An antibody Fv against a TfoX/Sxy family protein

The starting design is an antibody Fv that sits across several helices and neighbouring loops of its target, a TfoX/Sxy family protein from an Actinomycetes bacterium.

Target sequence: MTDEPEAYRRLVEALLASDPAVSEAQMMGMPSLKLGSKMFGGLTGGHLVLRIGRGRAGELIESGRAKPFDPSGRDRPMKDWAMFPEPDDDWLALAEEAKGQTL

Starting design: VH: DVKLQESGGGLVQPGGSLKLSCAASGFTFSVDSMSWVRQTPEKRLEWVAYISGTGTVIYYPDTVKGRFTISRDNAKNTLYLQMNSLKEDTAMYYCARRPFSSGSSPGGEVWGAGTTVTVSS VL: DIQMTQSPSSLSASLGGKVTITCKASQDIYGYLAWYQHKPGKGPRLLIHYTSKLAPGIPSRFSGSGSGRDYSFSISNLEPEDIATYYCLQALPIRTFGGGTKLEIK

Co-folded model of the target and the binder:
Amino acid sequence: MTDEPEAYRRLVEALLASDPAVSEAQMMGMPSLKLGSKMFGGLTGGHLVLRIGRGRAGELIESGRAKPFDPSGRDRPMKDWAMFPEPDDDWLALAEEAKGQTL
Amino acid sequence: DVKLQESGGGLVQPGGSLKLSCAASGFTFSVDSMSWVRQTPEKRLEWVAYISGTGTVIYYPDTVKGRFTISRDNAKNTLYLQMNSLKEDTAMYYCARRPFSSGSSPGGEVWGAGTTVTVSS
Amino acid sequence: DIQMTQSPSSLSASLGGKVTITCKASQDIYGYLAWYQHKPGKGPRLLIHYTSKLAPGIPSRFSGSGSGRDYSFSISNLEPEDIATYYCLQALPIRTFGGGTKLEIK
Repeated sequence: MTDEPEAYRRLVEALLASDPAVSEAQMMGMPSLKLGSKMFGGLTGGHLVLRIGRGRAGELIESGRAKPFDPSGRDRPMKDWAMFPEPDDDWLALAEEAKGQTL
Repeated sequence: DVKLQESGGGLVQPGGSLKLSCAASGFTFSVDSMSWVRQTPEKRLEWVAYISGTGTVIYYPDTVKGRFTISRDNAKNTLYLQMNSLKEDTAMYYCARRPFSSGSSPGGEVWGAGTTVTVSS
Repeated sequence: DIQMTQSPSSLSASLGGKVTITCKASQDIYGYLAWYQHKPGKGPRLLIHYTSKLAPGIPSRFSGSGSGRDYSFSISNLEPEDIATYYCLQALPIRTFGGGTKLEIK
């Protein structure tokens, strides 16, 4: 992964160290995170994206804490996902929320 | 103005219980993670509980696991700490708001002034 | 739980000078490291998070660095308001503080 931000690499290392059910994958060239067979996160355009549930995602986006995740670029955001553009030590806690939603 | 106000501290005997409250205002409470942190008489800081905005992710250190319960009521903008089986828990207890570092959150990280818990016979 | 060894426990320095405080984690903490300032009668104040990122409103004379288990924090151009106790915090899910460093200005 030649273009991964250090913050994403650190997040992945922390998750893998703490939970053996977490694995890395590549989905259409996008680094991604899986719990068992289900994707709960990844990296697009240098930004963390998480499958965090429609209610939570909407709340985070409306407050300005996150941005819509729109991989098509056609104003059709995935409503159960949110995008986090700035590296943050809370990324690990957010990823744990996304994991919990995927169970 | 982002504000946090702790309450519920006091004197309690060993083995007793207390419930602390933290009233929050000036921000969208439900989107931020919250924590309880204590300062011991020896001036050490100890993180004692963490709760995510939705309440679905909760962490405790071993020193309080099984004795302390963090919870939140997002409709009342209030954070709680239920403390049971009190022993070496004398400290000033702070609640703390930790927003994302996006730069869009007013006030940034905010702490209350604290409430004192004294465990003494 | 991860233990944080903070050094020194106290130090004294001159106005305009520079100090450096270190923290060592008992295991890799992947850059999840913050620095706090604590003054009597007030709650702790976040200075730096994610190893080196200044919190909003914190002047650039505060700095942080490190990786793996080893982290450093520096204050340059010391001012009287810097008299405080400073703590590192590892911010992995079971968060732990260092033992603190009391800074005095002589």

Binder residues are marked HC (heavy chain) or LC (light chain) and numbered sequentially along each chain; unmarked residues are the target's. Every structure and binding outcome here is computed, not measured.

HC S30 and HC V31 lie against the patch around R56 and E59, while LC Y30 and LC Y32 cover the helix bearing R10. Salt bridges join HC D32 to R65, HC R98 to D89 and LC R95 to D90.

The first mutant combines HC T54S, HC F100L and HC G103L. The threonine rests on R56, the phenylalanine on R65, and the glycine has no steady partner. The predicted verdict is an improved binder, which becomes the running best. HC L100 now lies against D90 and L94, HC S54 and HC L103 only graze the target, and HC S101 loses its hydrogen bond to the P87 backbone. Nonpolar contact with L94 may help, but no single mutation can be credited.

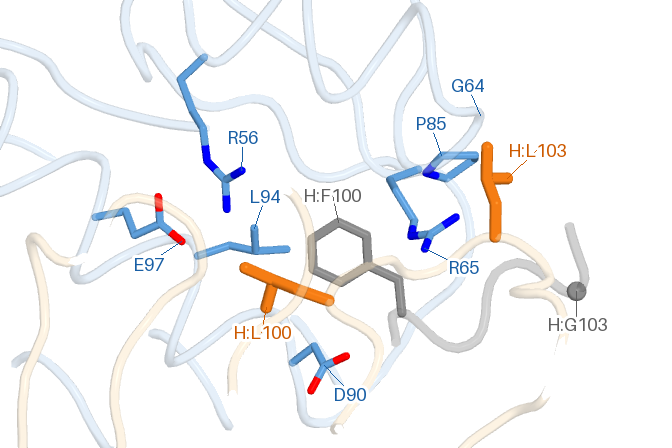
HC F100L and HC G103L near R65, D90 and L94, with old side chains gray, new ones orange and target residues blue. The close-ups each come from a single predicted structure, whose polar contacts are dashed; the discussion ignores those that don't recur across predictions.

Next come HC V31S, HC P99K and LC P93F together. The valine contacts E59 and R65 and bonds to R56 through its backbone; HC P99 brushes D90, and LC P93 rests on L92. Predicted binding gets far worse. No reliable pose emerges, so the contacts cannot say which mutation is responsible.

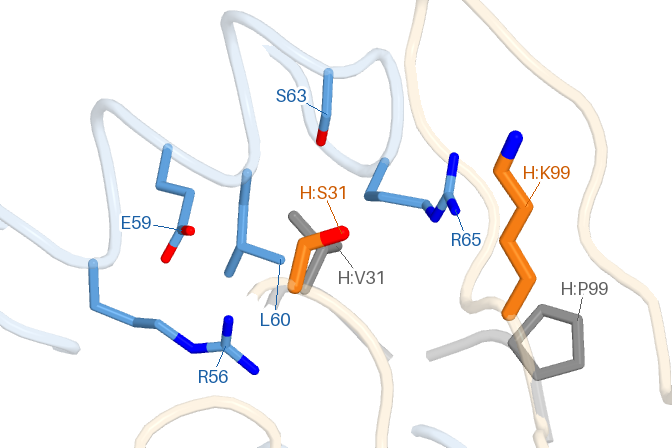
HC V31S and HC P99K laid onto the earlier design's pose, near R56, E59 and R65.

LC Y32R replaces a tyrosine lying against R10, D89 and L92. This is predicted to weaken binding greatly. Arginine keeps only the L92 contact, probably because a flexible, positive chain is a poor substitute for a flat ring beside R10.

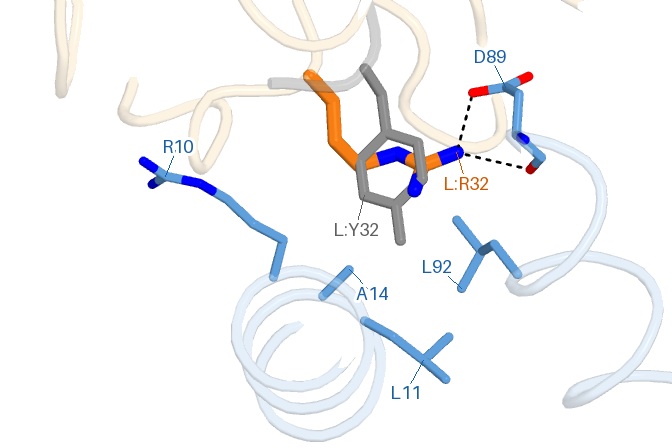
LC Y32R with R10, D89 and L92.

LC Y32K puts lysine in place of the same ring. The mutant should bind far less avidly than the running best, by prediction. Lysine merely grazes D89, and LC Y50 loses R10 and D88, although the heavy chain gains contacts. Again the missing ring is a likely cause.

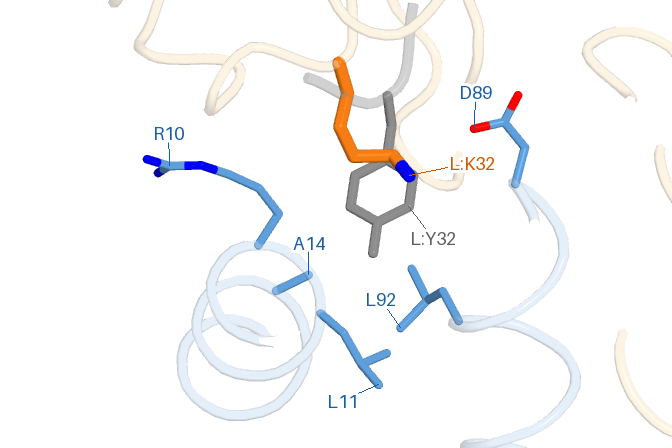
LC Y32K with R10, D89 and L92.

HC V31I enlarges the valine that touches E59 and R65. The computed verdict is an improved binder, and this becomes the running best. Isoleucine keeps those contacts and the backbone hydrogen bond to R56, and also reaches S63. Its extra carbon plausibly fills the patch better while preserving valine's branched shape.

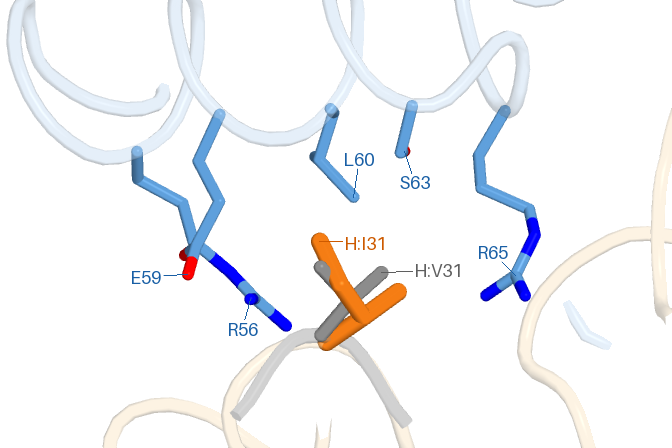
HC V31I with R56, E59, S63 and R65.

HC Y50I changes a tyrosine that only brushes A93. Modelled binding gets much worse, and no dependable pose is found. So light a contact does not explain the loss; perhaps the ring supports the neighbouring binding loops.

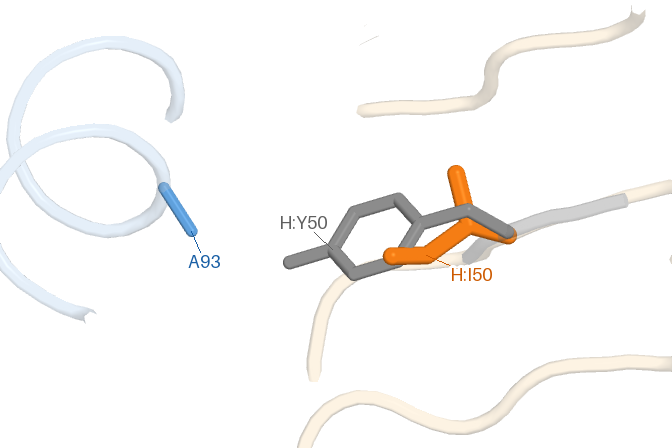
HC Y50I with A93.

HC L100N swaps the leucine on L94 for a polar residue of similar size. This sharply weakens predicted binding. Asparagine finds no steady partner and the light chain's contacts shift, with LC Y32 losing D89 and LC Y50 losing A7. An amide presumably cannot replace the hydrophobic contact between two leucines.

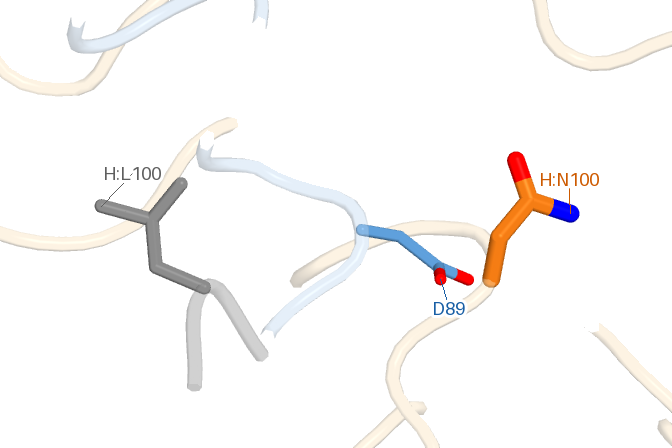
HC L100N with D89, the old binder laid onto the new pose.

LC H49Y alters a framework histidine that lies against D89 and hydrogen-bonds to it. The mutant is expected to bind less avidly than the running best. Tyrosine still touches D89 but makes no hydrogen bond, suggesting that the smaller histidine places its donor better.

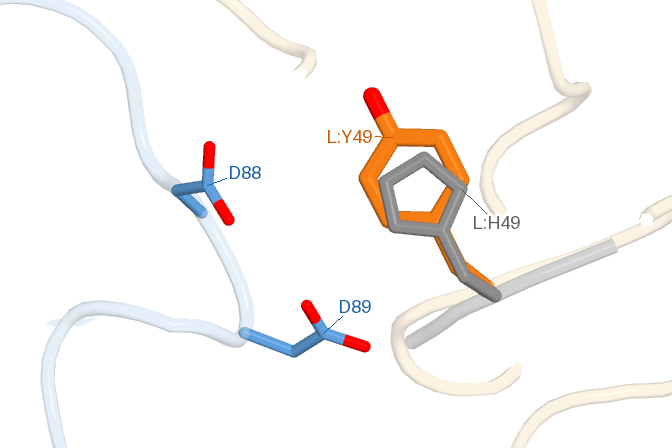
LC H49Y with D88 and D89.

LC Y30D replaces the ring spread over E13, A14 and A17. The prediction is a badly impaired binder. Aspartate instead touches R10 and sits near the like charge of E6, while distant contacts, including HC S30 with R56 and HC S52 with E97, disappear. Lost packing and repulsion probably shift the whole Fv.

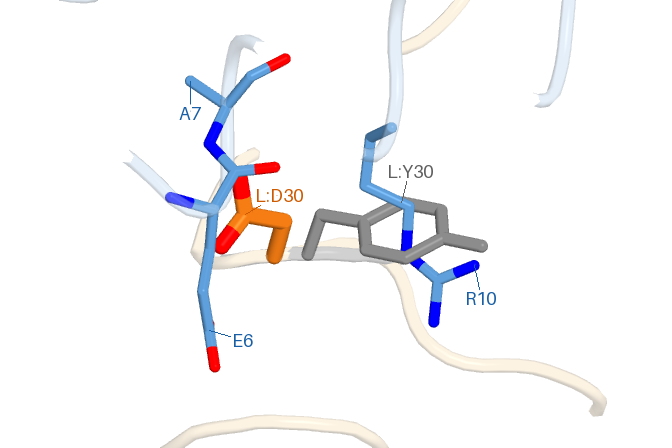
LC Y30D with E6, A7 and R10, the old binder laid onto the new pose.

LC Y32N returns to the tyrosine on R10, D89 and L92, which in the running best also hydrogen-bonds to the L11 backbone. Predicted binding gets far worse. Asparagine holds no steady contact. Since it is neutral, positive charge alone cannot account for the losses here; the ring's reach and breadth seem to matter.

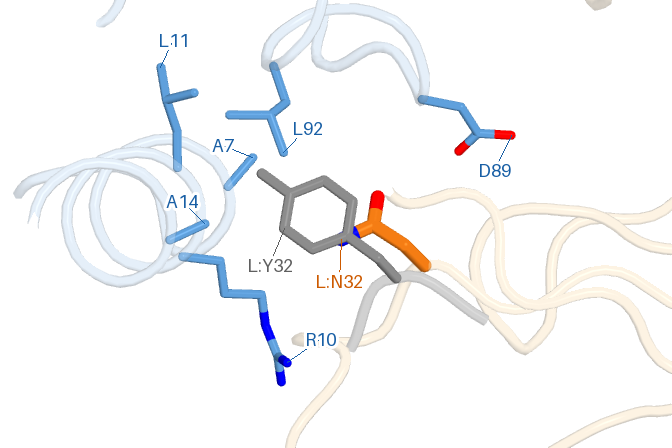
LC Y32N with R10, L11, D89 and L92.

Another mutant combines HC D32Y, HC L103R and LC Y32L. The aspartate pairs with R65, the leucine has no steady partner, and the tyrosine contacts R10, L11, D89 and L92. Together the mutations greatly weaken predicted binding, leaving no trustworthy pose. Removing both a salt bridge and a well-seated ring could explain this, but their effects cannot be separated.

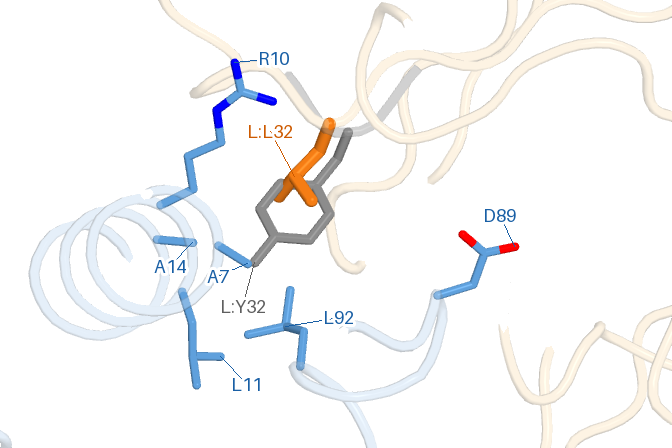
LC Y32L with R10, L11, D89 and L92.

HC S33E lengthens and charges a serine that has no steady target contact. The mutant is expected to bind more avidly than the running best, and takes its place. Glutamate only skims A93, so its direct contacts do not explain the gain. It might help balance the positive charges of HC R97 and HC R98.

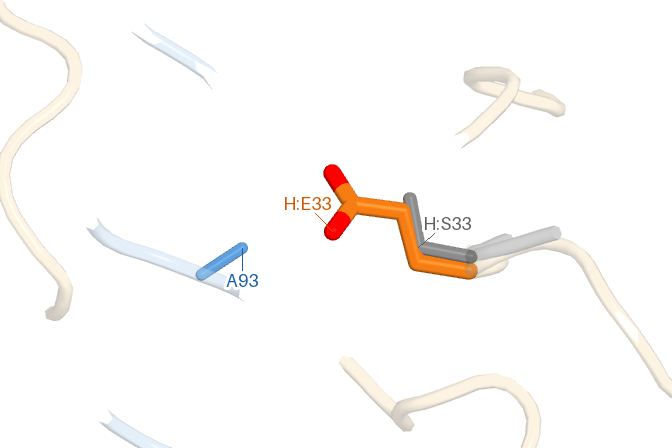
HC S33E with A93.

HC S105T adds a methyl group to a serine that brushes R65. The predicted verdict is a roughly equivalent binder, and the mutation is not kept. Threonine touches R65 just as lightly, consistent with a position at the rim of the interface.

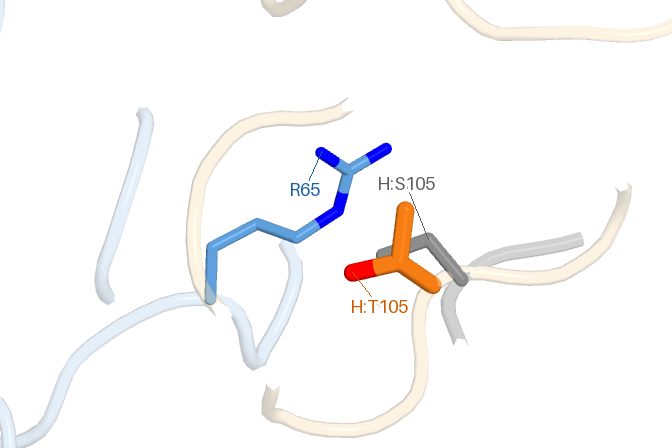
HC S105T with R65.

LC G31R puts a long side chain where glycine grazes R10. Computed binding gets far worse. Arginine forms a salt bridge with E6, but LC Y50 comes away from A7 and D88. The added bulk probably disturbs packing worth more than the new ion pair.

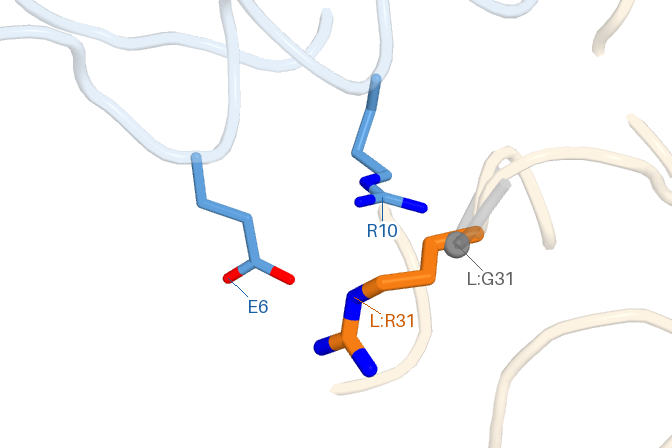
LC G31R with E6 and R10.

HC Y59L replaces a tyrosine hydrogen-bonded to E96. This leaves predicted binding about as it is, and the tyrosine stays. Leucine has no steady contact, so the bond seems to contribute little, perhaps because water can satisfy E96 equally well.

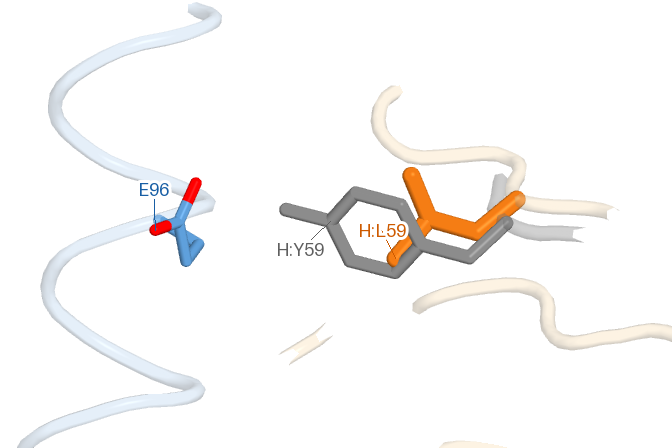
HC Y59L with E96.

LC P93R changes a proline in light contact with L92 and E96. The mutant is expected to bind far less avidly than the running best. Arginine finds no steady partner, HC S30 loses its hydrogen bonds to R56 and E59, and HC R98 approaches the like charge of R65. Proline's rigidity may hold its loop in a shape that seats both chains.

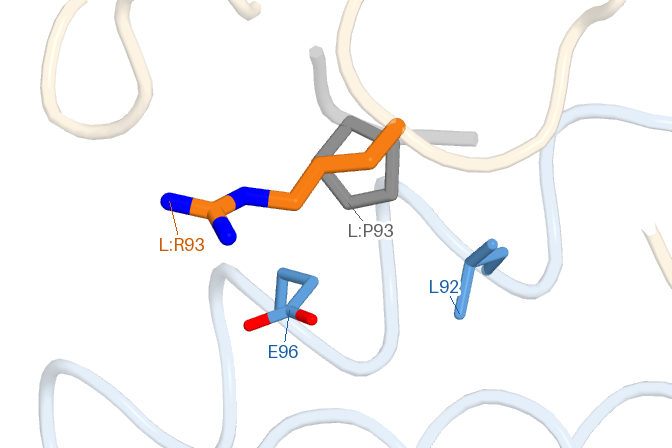
LC P93R with L92 and E96.

HC L100R puts a positive residue in place of the leucine on L94. The modelled verdict is a severely impaired binder. Arginine leaves L94 and presses against the positive R65; HC E33 gains a salt bridge to R65, but HC S52 loses E97. As with asparagine, the missing nonpolar contact is a likely cause, here compounded by repulsion.

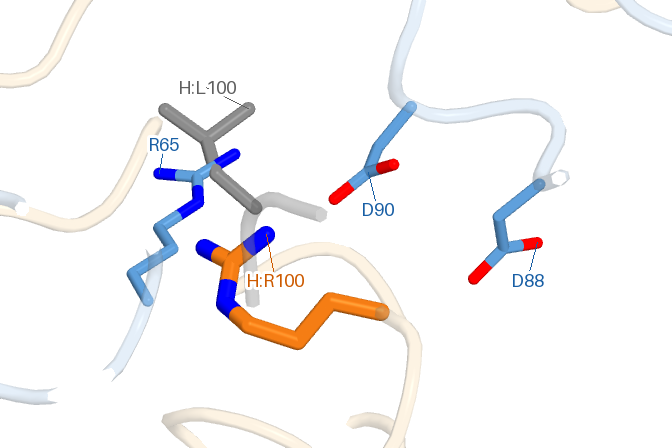
HC L100R with R65, D88 and D90, the old binder laid onto the new pose.

HC D32N neutralizes the aspartate paired with R65 while keeping its shape. Predicted binding gets far worse. Asparagine hardly reaches R65, and although HC E33 takes up a salt bridge there, HC R98 loses its own with D89 and HC S30 its hydrogen bond to E59. The exact placement of the negative charge appears to matter.

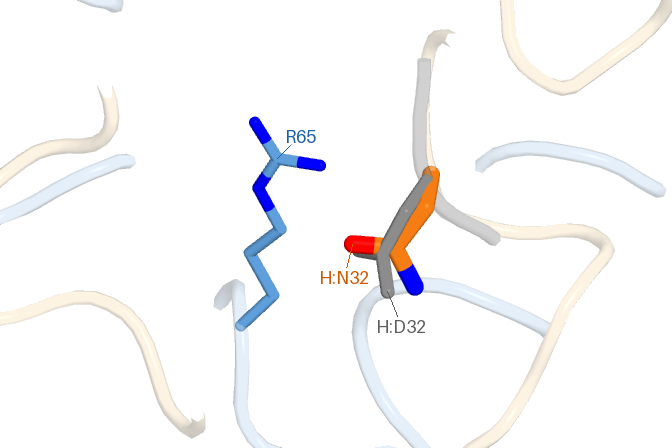
HC D32N with R65.

The overall best design carries HC V31I, HC S33E, HC T54S, HC F100L and HC G103L, with the light chain unchanged. It is predicted to bind far better than the start, through a confidently modelled interface.

Final design: VH: DVKLQESGGGLVQPGGSLKLSCAASGFTFSIDEMSWVRQTPEKRLEWVAYISGSGTVIYYPDTVKGRFTISRDNAKNTLYLQMNSLKEDTAMYYCARRPLSSLSSPGGEVWGAGTTVTVSS VL: DIQMTQSPSSLSASLGGKVTITCKASQDIYGYLAWYQHKPGKGPRLLIHYTSKLAPGIPSRFSGSGSGRDYSFSISNLEPEDIATYYCLQALPIRTFGGGTKLEIK

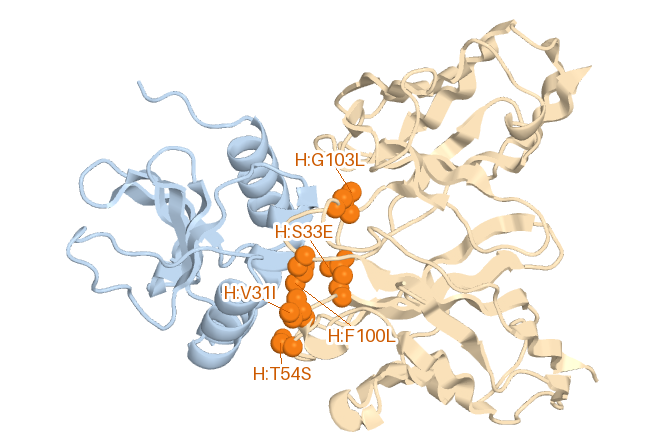
The whole final complex, target pale blue and binder pale orange, with side chains that differ from the start as orange spheres.

On the heavy chain, the predictions favor an acid at HC 32 facing R65, a branched hydrophobic residue at HC 31 against E59 and R65, and leucine at HC 100 on L94. Glutamate is preferred to serine at HC 33, for unclear reasons. HC S30 with R56 and E59, HC S54 with E97 and HC R98 with D89 add polar links, though none is tested alone. On the light chain, the predictions favor tyrosines at LC 30 and LC 32 along the helix from R10 to A17, and histidine at LC 49 bonded to D89, with LC Y50 seated beside it.

They also favor keeping HC Y50, LC G31 and LC P93, although these touch the target only lightly, whereas HC 59 and HC 105 tolerate the substitutions tried. The changes to avoid are trading the light chain's rings or HC L100 for polar or charged residues, neutralizing HC D32, and gaining a salt bridge at the expense of existing packing.